Interviewer: A phenylalanine sits on a loop beside the helices of our target, a gene transfer agent family protein from Symbiobacterium.

The target sequence is: MQYVNIELDKPRRIRFDTNALCDAEEALGVGIGAMMNQQMGFRAIRALLWAGLRWEDRGLTLERTGRLMQQFLENGGGFDALAEKVTSALLASGLFKTQGDEGNGEAEAAT

The starting design, a 78-residue minibinder, is: SSMAERIEDLFEFLKFFFFQNAQKYRRLLEEAEKKGASGEEIEKIREKLERTKKMYREIKEAQEQYREQEKKKEEAAQ

Computed backbone of the complex, before any changes:
């Protein structure tokens, strides 16, 4: 399963599967389709980041994730850069791949 | 299925997000050039625009691959 590295309070790995997407939807209280408004943009990215980090940090909360996002922004990251990381992890996931397919997931480090 | 619809909604959300950001950076670049901003300032905006465009293209390509795989699944189920 592929992941994307991100520097937050420490090096962390963002990874998505079907359960992570369900977690993100539950955190938003709406389906993914409602993410289109501007207010949902920040909430959507936080929900996705939280859901993508949980596989390595089961105690992570949405509030803590928000503080990690704030630290990322203050350290010179951008909200766009954060969204790029989350998106890259989604694209590297197996959500649209089968076991027999070969993707180009070589850019992300594995552990 | 509802999972397939939710995945398509995710692709549409991501495309919309990065499309809007690209439009924002295009406007910022135009304004900076009009005002005679420094080469460093213009280059920073241009780099953000190019990264945003690249992300949009990658999302679009992934969505197309996803749709192809879903089409194969439908054909195999017939």
């Amino acid at each position: 399963m592929q992941y994307v590295n991100i520097e937050l309070d420490k090096p962390r790995r963002i990874r998505f599967d079907t359960n992570a997407l369900c977690d993100a939807e539950e955190a938003l209280g709406v389906g993914i389709g409602a993410m289109m408004n501007q207010q949902m943009g920040f909430r959507a990215i936080r929900a996705l980041l939280w859901a993508g980090l949980r596989w390595e940090d089961r105690g992570l909360t949405l509030e803590r994730t928000g503080r990690l996002m704030q630290q990322f922004l203050e350290n010179g990251g951008g909200f766009d850069a954060l969204a790029e990381k989350v998106t890259s992890a989604l694209l590297a996931s197996g959500l649209f791949k089968t076991q027999g397919d070969e993707g180009n997931g070589e850019a992300e480090a594995a552990t | 299925s509802s999972m397939a619809e939710r995945i398509e909604d995710l692709f549409e959300f991501l495309k919309f997000f990065f499309f809007q950001n690209a439009q924002k950076y295009r406007r910022l670049l135009e304004e900076a050039e009009k005002k005679g901003a420094s080469g460093e300032e213009i280059e920073k905006i241009r780099e953000k625009l190019e990264r945003t465009k690249k992300m949009y293209r990658e999302i679009k390509e992934a969505q197309e691959q996803y749709r192809e795989q879903e089409k194969k699944k439908e054909e195999a189920a017939q």

How does the binder meet that residue?

Designer: That is target F96, and both binder helices reach it. The first helix also lays nonpolar side chains along the target's helices, while polar binder residues meet target E25, D80 and E84. All the structures and changes in binding here are computed, not measured.

Interviewer: What does F18W, in the binder's first helix, do?

Designer: It is predicted to be beneficial. F18 rests against target A83, E84 and T87. Tryptophan stays against A83 and E84, and its ring NH donates a hydrogen bond to T87, which phenylalanine cannot do. That bond may explain the gain, though binder L10 also picks up target F96. This candidate becomes the running best.

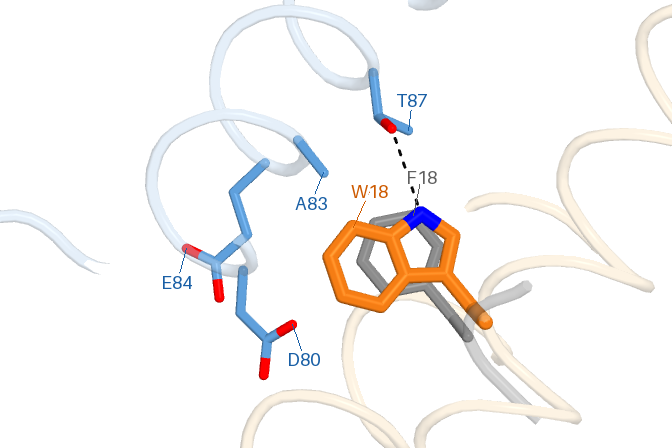
F18W is shown with target D80, A83, E84 and T87, the old side chain in gray, the new in orange and the target's residues in blue. In every panel, a dashed line is a polar contact in that particular model; only those that persist from model to model count as bonds in the text.

Interviewer: With W18 carried forward, what about K24R, further along that helix?

Designer: The prediction is neutral. Lysine and arginine both only graze target D80, so one peripheral positive charge replaces another. The running best stands.

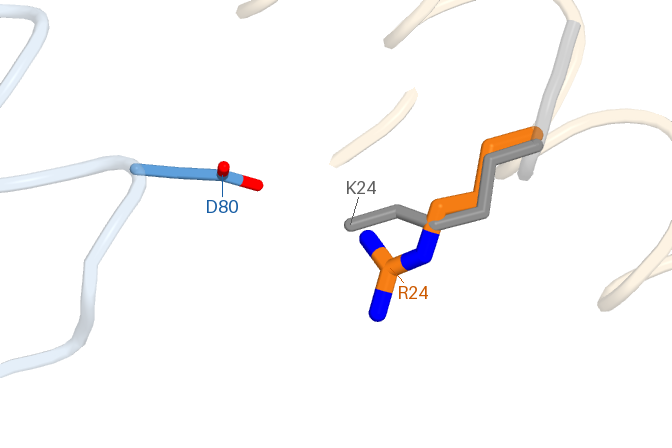
K24R is shown beside target D80.

Interviewer: And K24R together with I59V, in the second helix?

Designer: That pair is also predicted to be neutral. Here R24 forms a salt bridge with target D80, while valine, a carbon shorter than isoleucine, draws back from target T87 and L91. A gain and a loss might cancel, or both might be unimportant. Neither edit is kept.

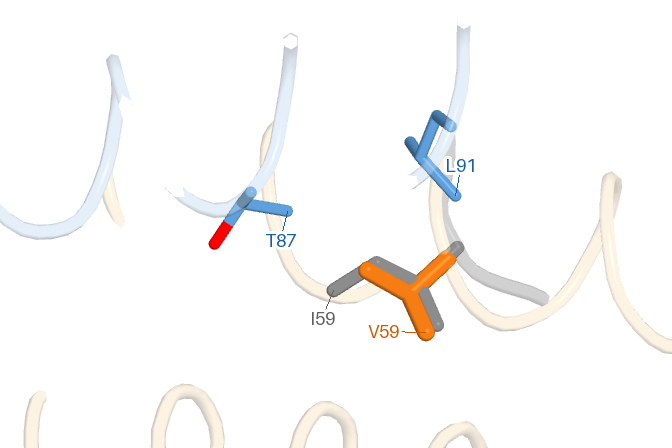
I59V appears with target T87 and L91.

Interviewer: How do F11N and F17Y fare, both in the first helix?

Designer: By the model, this candidate is far less likely to bind. N11 still meets target F96. Y17 keeps target F79 and A83 but loses I45. Both edits bring polar groups to nonpolar surfaces, where shedding water may be costly, but their effects cannot be separated.

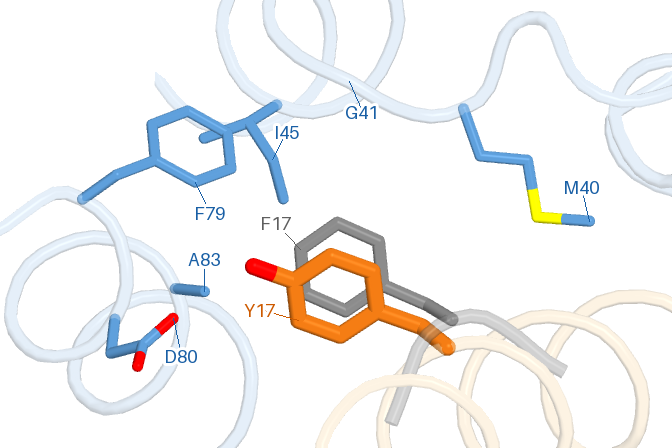
F17Y is shown among target M40, G41, I45, F79, D80 and A83.

Interviewer: What about F17V alone?

Designer: It is predicted to be deleterious. The F17 ring spans target I45, F79 and A83, whereas valine only brushes A83, and binder N21 loses its hydrogen bond to target D80. The likely cost is giving up those contacts with nothing in return.

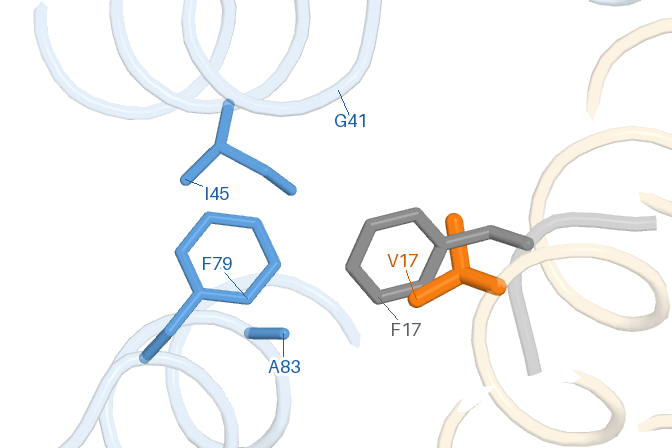
F17V appears with target G41, I45, F79 and A83.

Interviewer: And L14A, a helical turn earlier?

Designer: The model finds it strongly deleterious. L14 lies against target T87 and L90, while alanine keeps no lasting contact, and the bond from binder N21 to target D80 again disappears. Trimming leucine to a methyl group probably leaves a hollow in the middle of the interface.

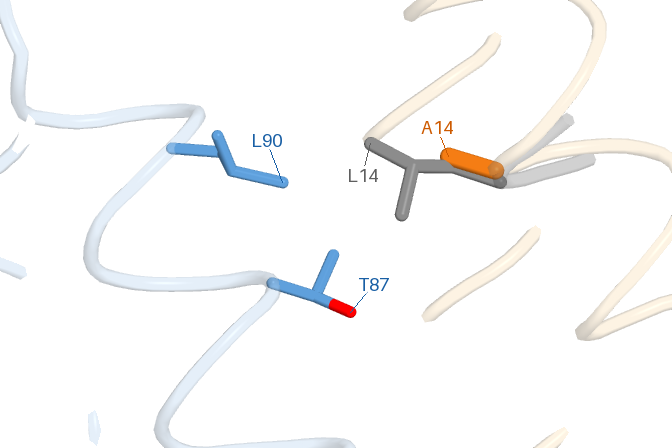
L14A is shown opposite target T87 and L90.

Interviewer: What happens with E58D and I59F in the second helix?

Designer: Binding becomes much less likely, by the model. Locally there is more contact: D58 settles against target L91, and F59 adds target L90 to T87 and L91. But binder I7 loses target F96, and binder L10 loses both L90 and F96. The bulky ring may crowd the first helix away, although neither edit is tested alone.

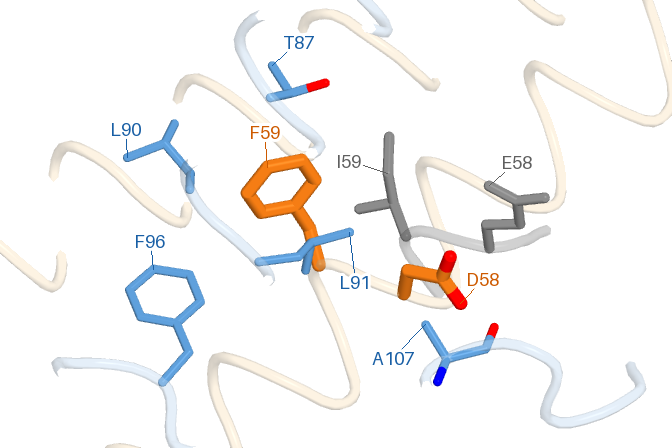
I59F and E58D appear with target T87, L90, L91, F96 and A107.

Interviewer: Back in the first helix, what about F17L with N21A?

Designer: Together they are predicted to be neutral. L17 only skims target I45, A83 and T87, and A21 cannot make asparagine's hydrogen bond to target D80. Binder K73 gains contact with target T98, but the contacts do not really explain why the losses are tolerated. The running best is unchanged.

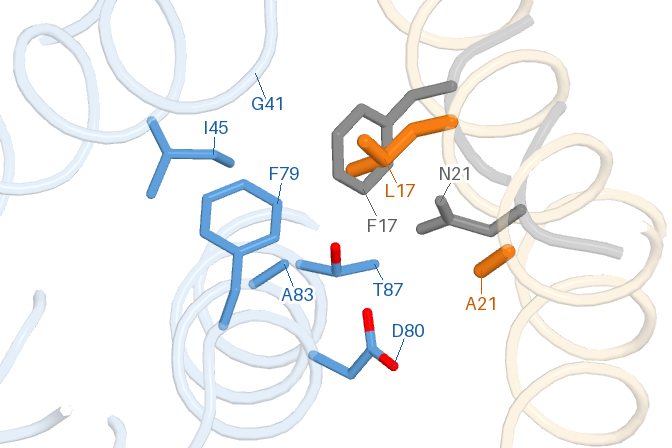
F17L and N21A are shown with target G41, I45, F79, D80, A83 and T87.

Interviewer: How does a candidate with L10M and F13H, in the same helix, compare?

Designer: It is less likely to bind, by the model. M10 keeps target F96 but lets go of I32 and L90. H13 leaves target M35 and A44 for M36 and N37, hydrogen bonding to the latter. Binder D9 and L14 lose contacts too. The new polar bond apparently does not repay the lost nonpolar packing.

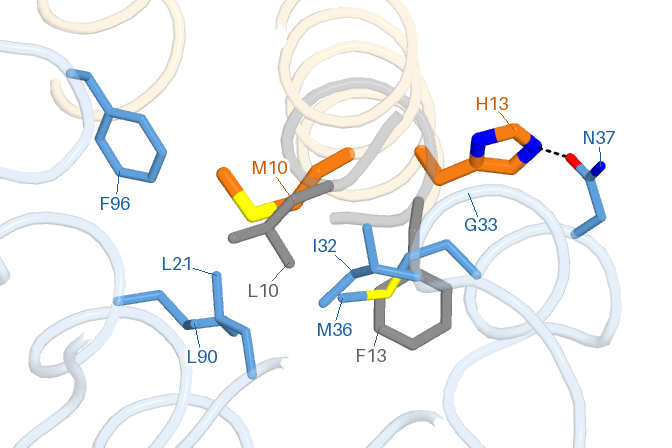
F13H and L10M appear among target L21, I32, G33, M36, N37, L90 and F96.

Interviewer: What about R6H and D9N, near the start of that helix?

Designer: The pair is predicted to be deleterious. The salt bridge from R6 to target E25 gives way to a hydrogen bond and packing from histidine, which is mostly uncharged. N9 sits against target I32 and G33 just as D9 does. Lost charge pairing is a plausible cause, though D9N may contribute.

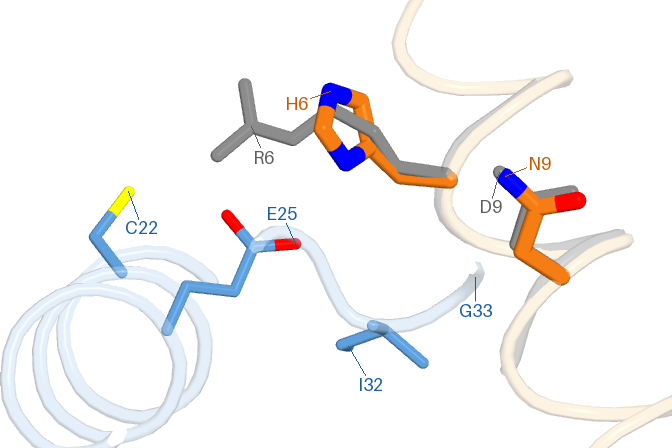
D9N and R6H are shown with target C22, E25, I32 and G33.

Interviewer: And R6K by itself?

Designer: This edit comes out neutral in the model. Lysine preserves the salt bridge and lies against target E25, while binder F16 gains target M40. That fits the idea that positive charge matters here more than arginine's shape. The running best keeps R6.

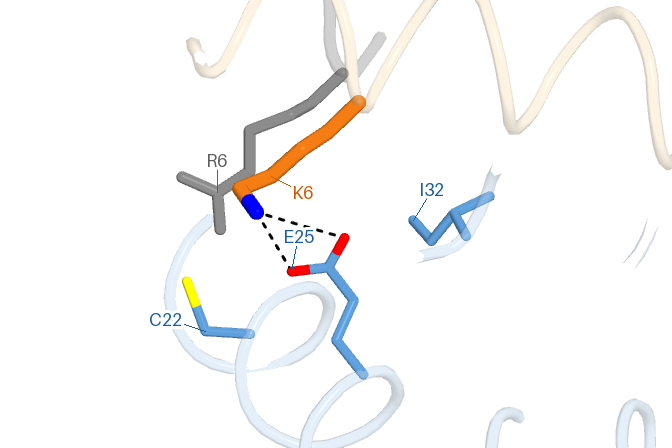
R6K appears beside target C22, E25 and I32.

Interviewer: What does A62W do in the second helix?

Designer: It makes binding less likely, by the model. Alanine scarcely reaches target L91, whereas tryptophan presses against both L91 and F96, and binder R6 adds packing with target E25. Those gains do not explain the result; perhaps so large a ring fits only with strain.

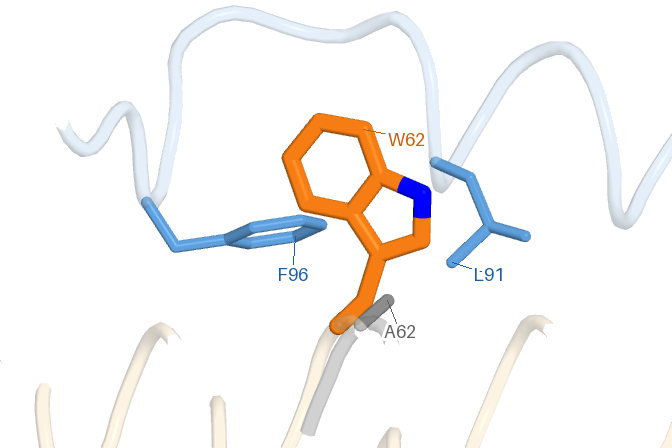
A62W is shown with target L91 and F96.

Interviewer: How about I7V, in the first helix?

Designer: Its predicted effect is neutral. Valine, also branched and nonpolar, maintains the contact with target F96, so isoleucine's extra carbon seems dispensable. I7 stays in the running best.

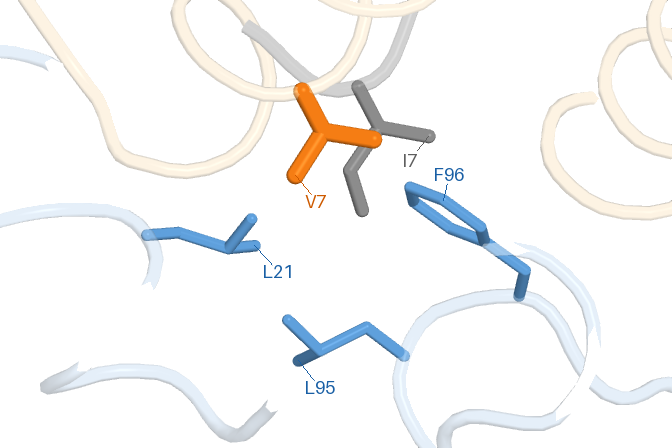
I7V appears with target L21, L95 and F96.

Interviewer: And I7P, combined with E70M in the second helix?

Designer: That combination is predicted to be deleterious. P7 still touches target F96, and binder position 70 has no stable target contact before or after, so the contacts offer no explanation. Proline lacks a backbone NH and may disturb the helix, but that edit is not isolated.

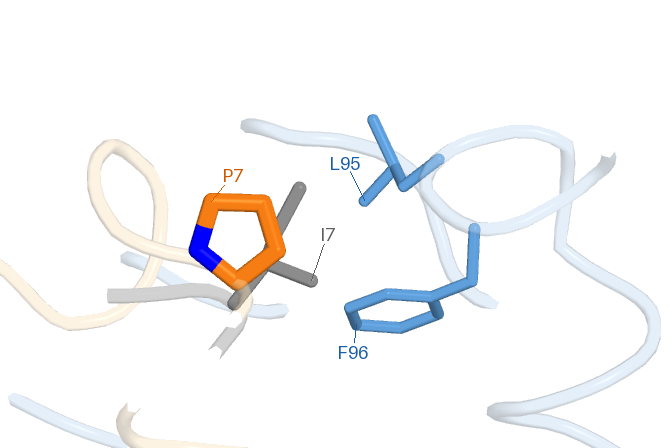
I7P is shown beside target L95 and F96.

Interviewer: What happens with F17S?

Designer: By the model, the candidate is about as likely to bind as the running best. Serine gives up target I45, F79 and A83 but touches M40 and hydrogen bonds to its backbone. The binder shifts: its F16 moves from target M36 to N37 and Q38, its D9 gains M36, and its F13 loses A44. This rearrangement may compensate for the missing ring. The edit is not carried forward.

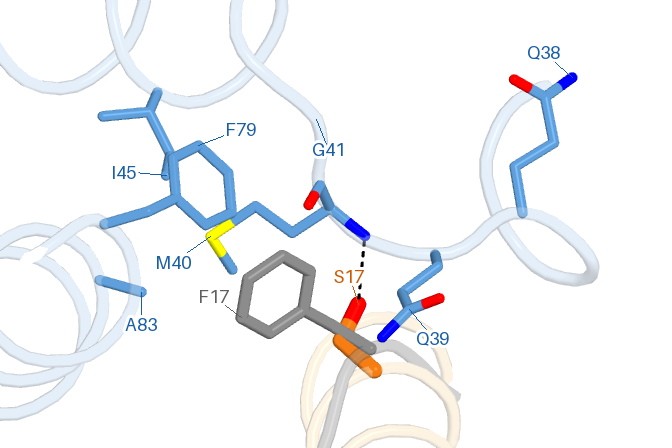
F17S appears among target Q38, Q39, M40, G41, I45, F79 and A83.

Interviewer: What about F11G in the first helix with Y66F in the second?

Designer: The pair is predicted to be beneficial and enters the running best. F11 and Y66 both lean on target F96. Afterwards G11 hardly reaches it, while F66 holds the contact without a hydroxyl. Binder I7 gains target L95, binder A62 gains F96, and binder R6 adds packing with E25. Removing bulk may let the target loop settle closer, but neither edit can be credited alone.

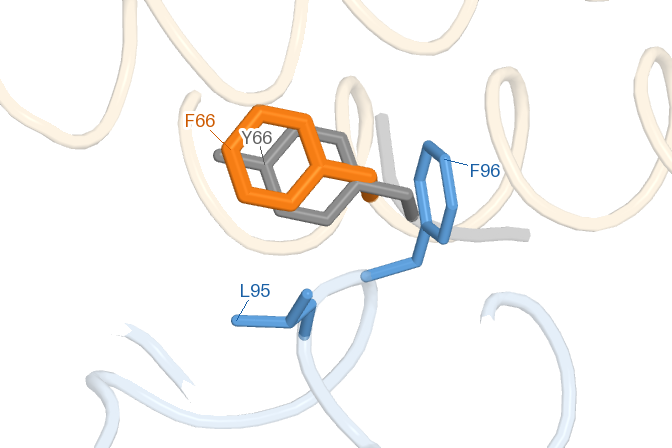
Y66F is shown with target L95 and F96.

Interviewer: Which design is best overall?

Designer: The one carrying F11G, F18W and Y66F, which by the model is far more likely to bind than the start and has a confidently predicted interface.

Its sequence is: SSMAERIEDLGEFLKFFWFQNAQKYRRLLEEAEKKGASGEEIEKIREKLERTKKMYREIKEAQEQFREQEKKKEEAAQ

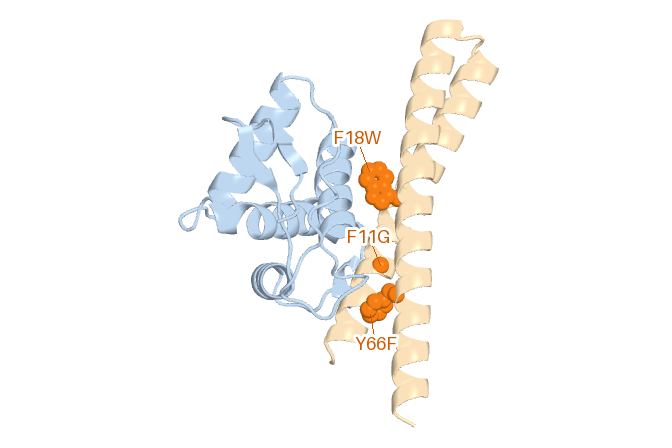
The whole final complex is shown with the target in pale blue, the binder in pale orange and the side chains that differ from the start as orange spheres.

Interviewer: So what does this target want from a binder?

Designer: The predictions favor a nonpolar face on the first helix. The clearest case is binder L14 against target L90, with joint support for binder L10 and F13. Binder F17 suits target I45, F79 and A83, though it is replaceable in some settings. At binder position 18 they favor tryptophan, which both packs and hydrogen bonds to target T87, and at position 6, arginine or lysine facing target E25.

Around target L91 and F96, they favor nonpolar side chains without excess bulk: isoleucine or valine at binder position 7, along with I59, A62, and G11 paired with F66. They disfavor alanine at 14, valine at 17 and tryptophan at 62. From paired edits only, they also caution against proline at 7, phenylalanine at 59, and polar replacements such as F13H or F11N with F17Y.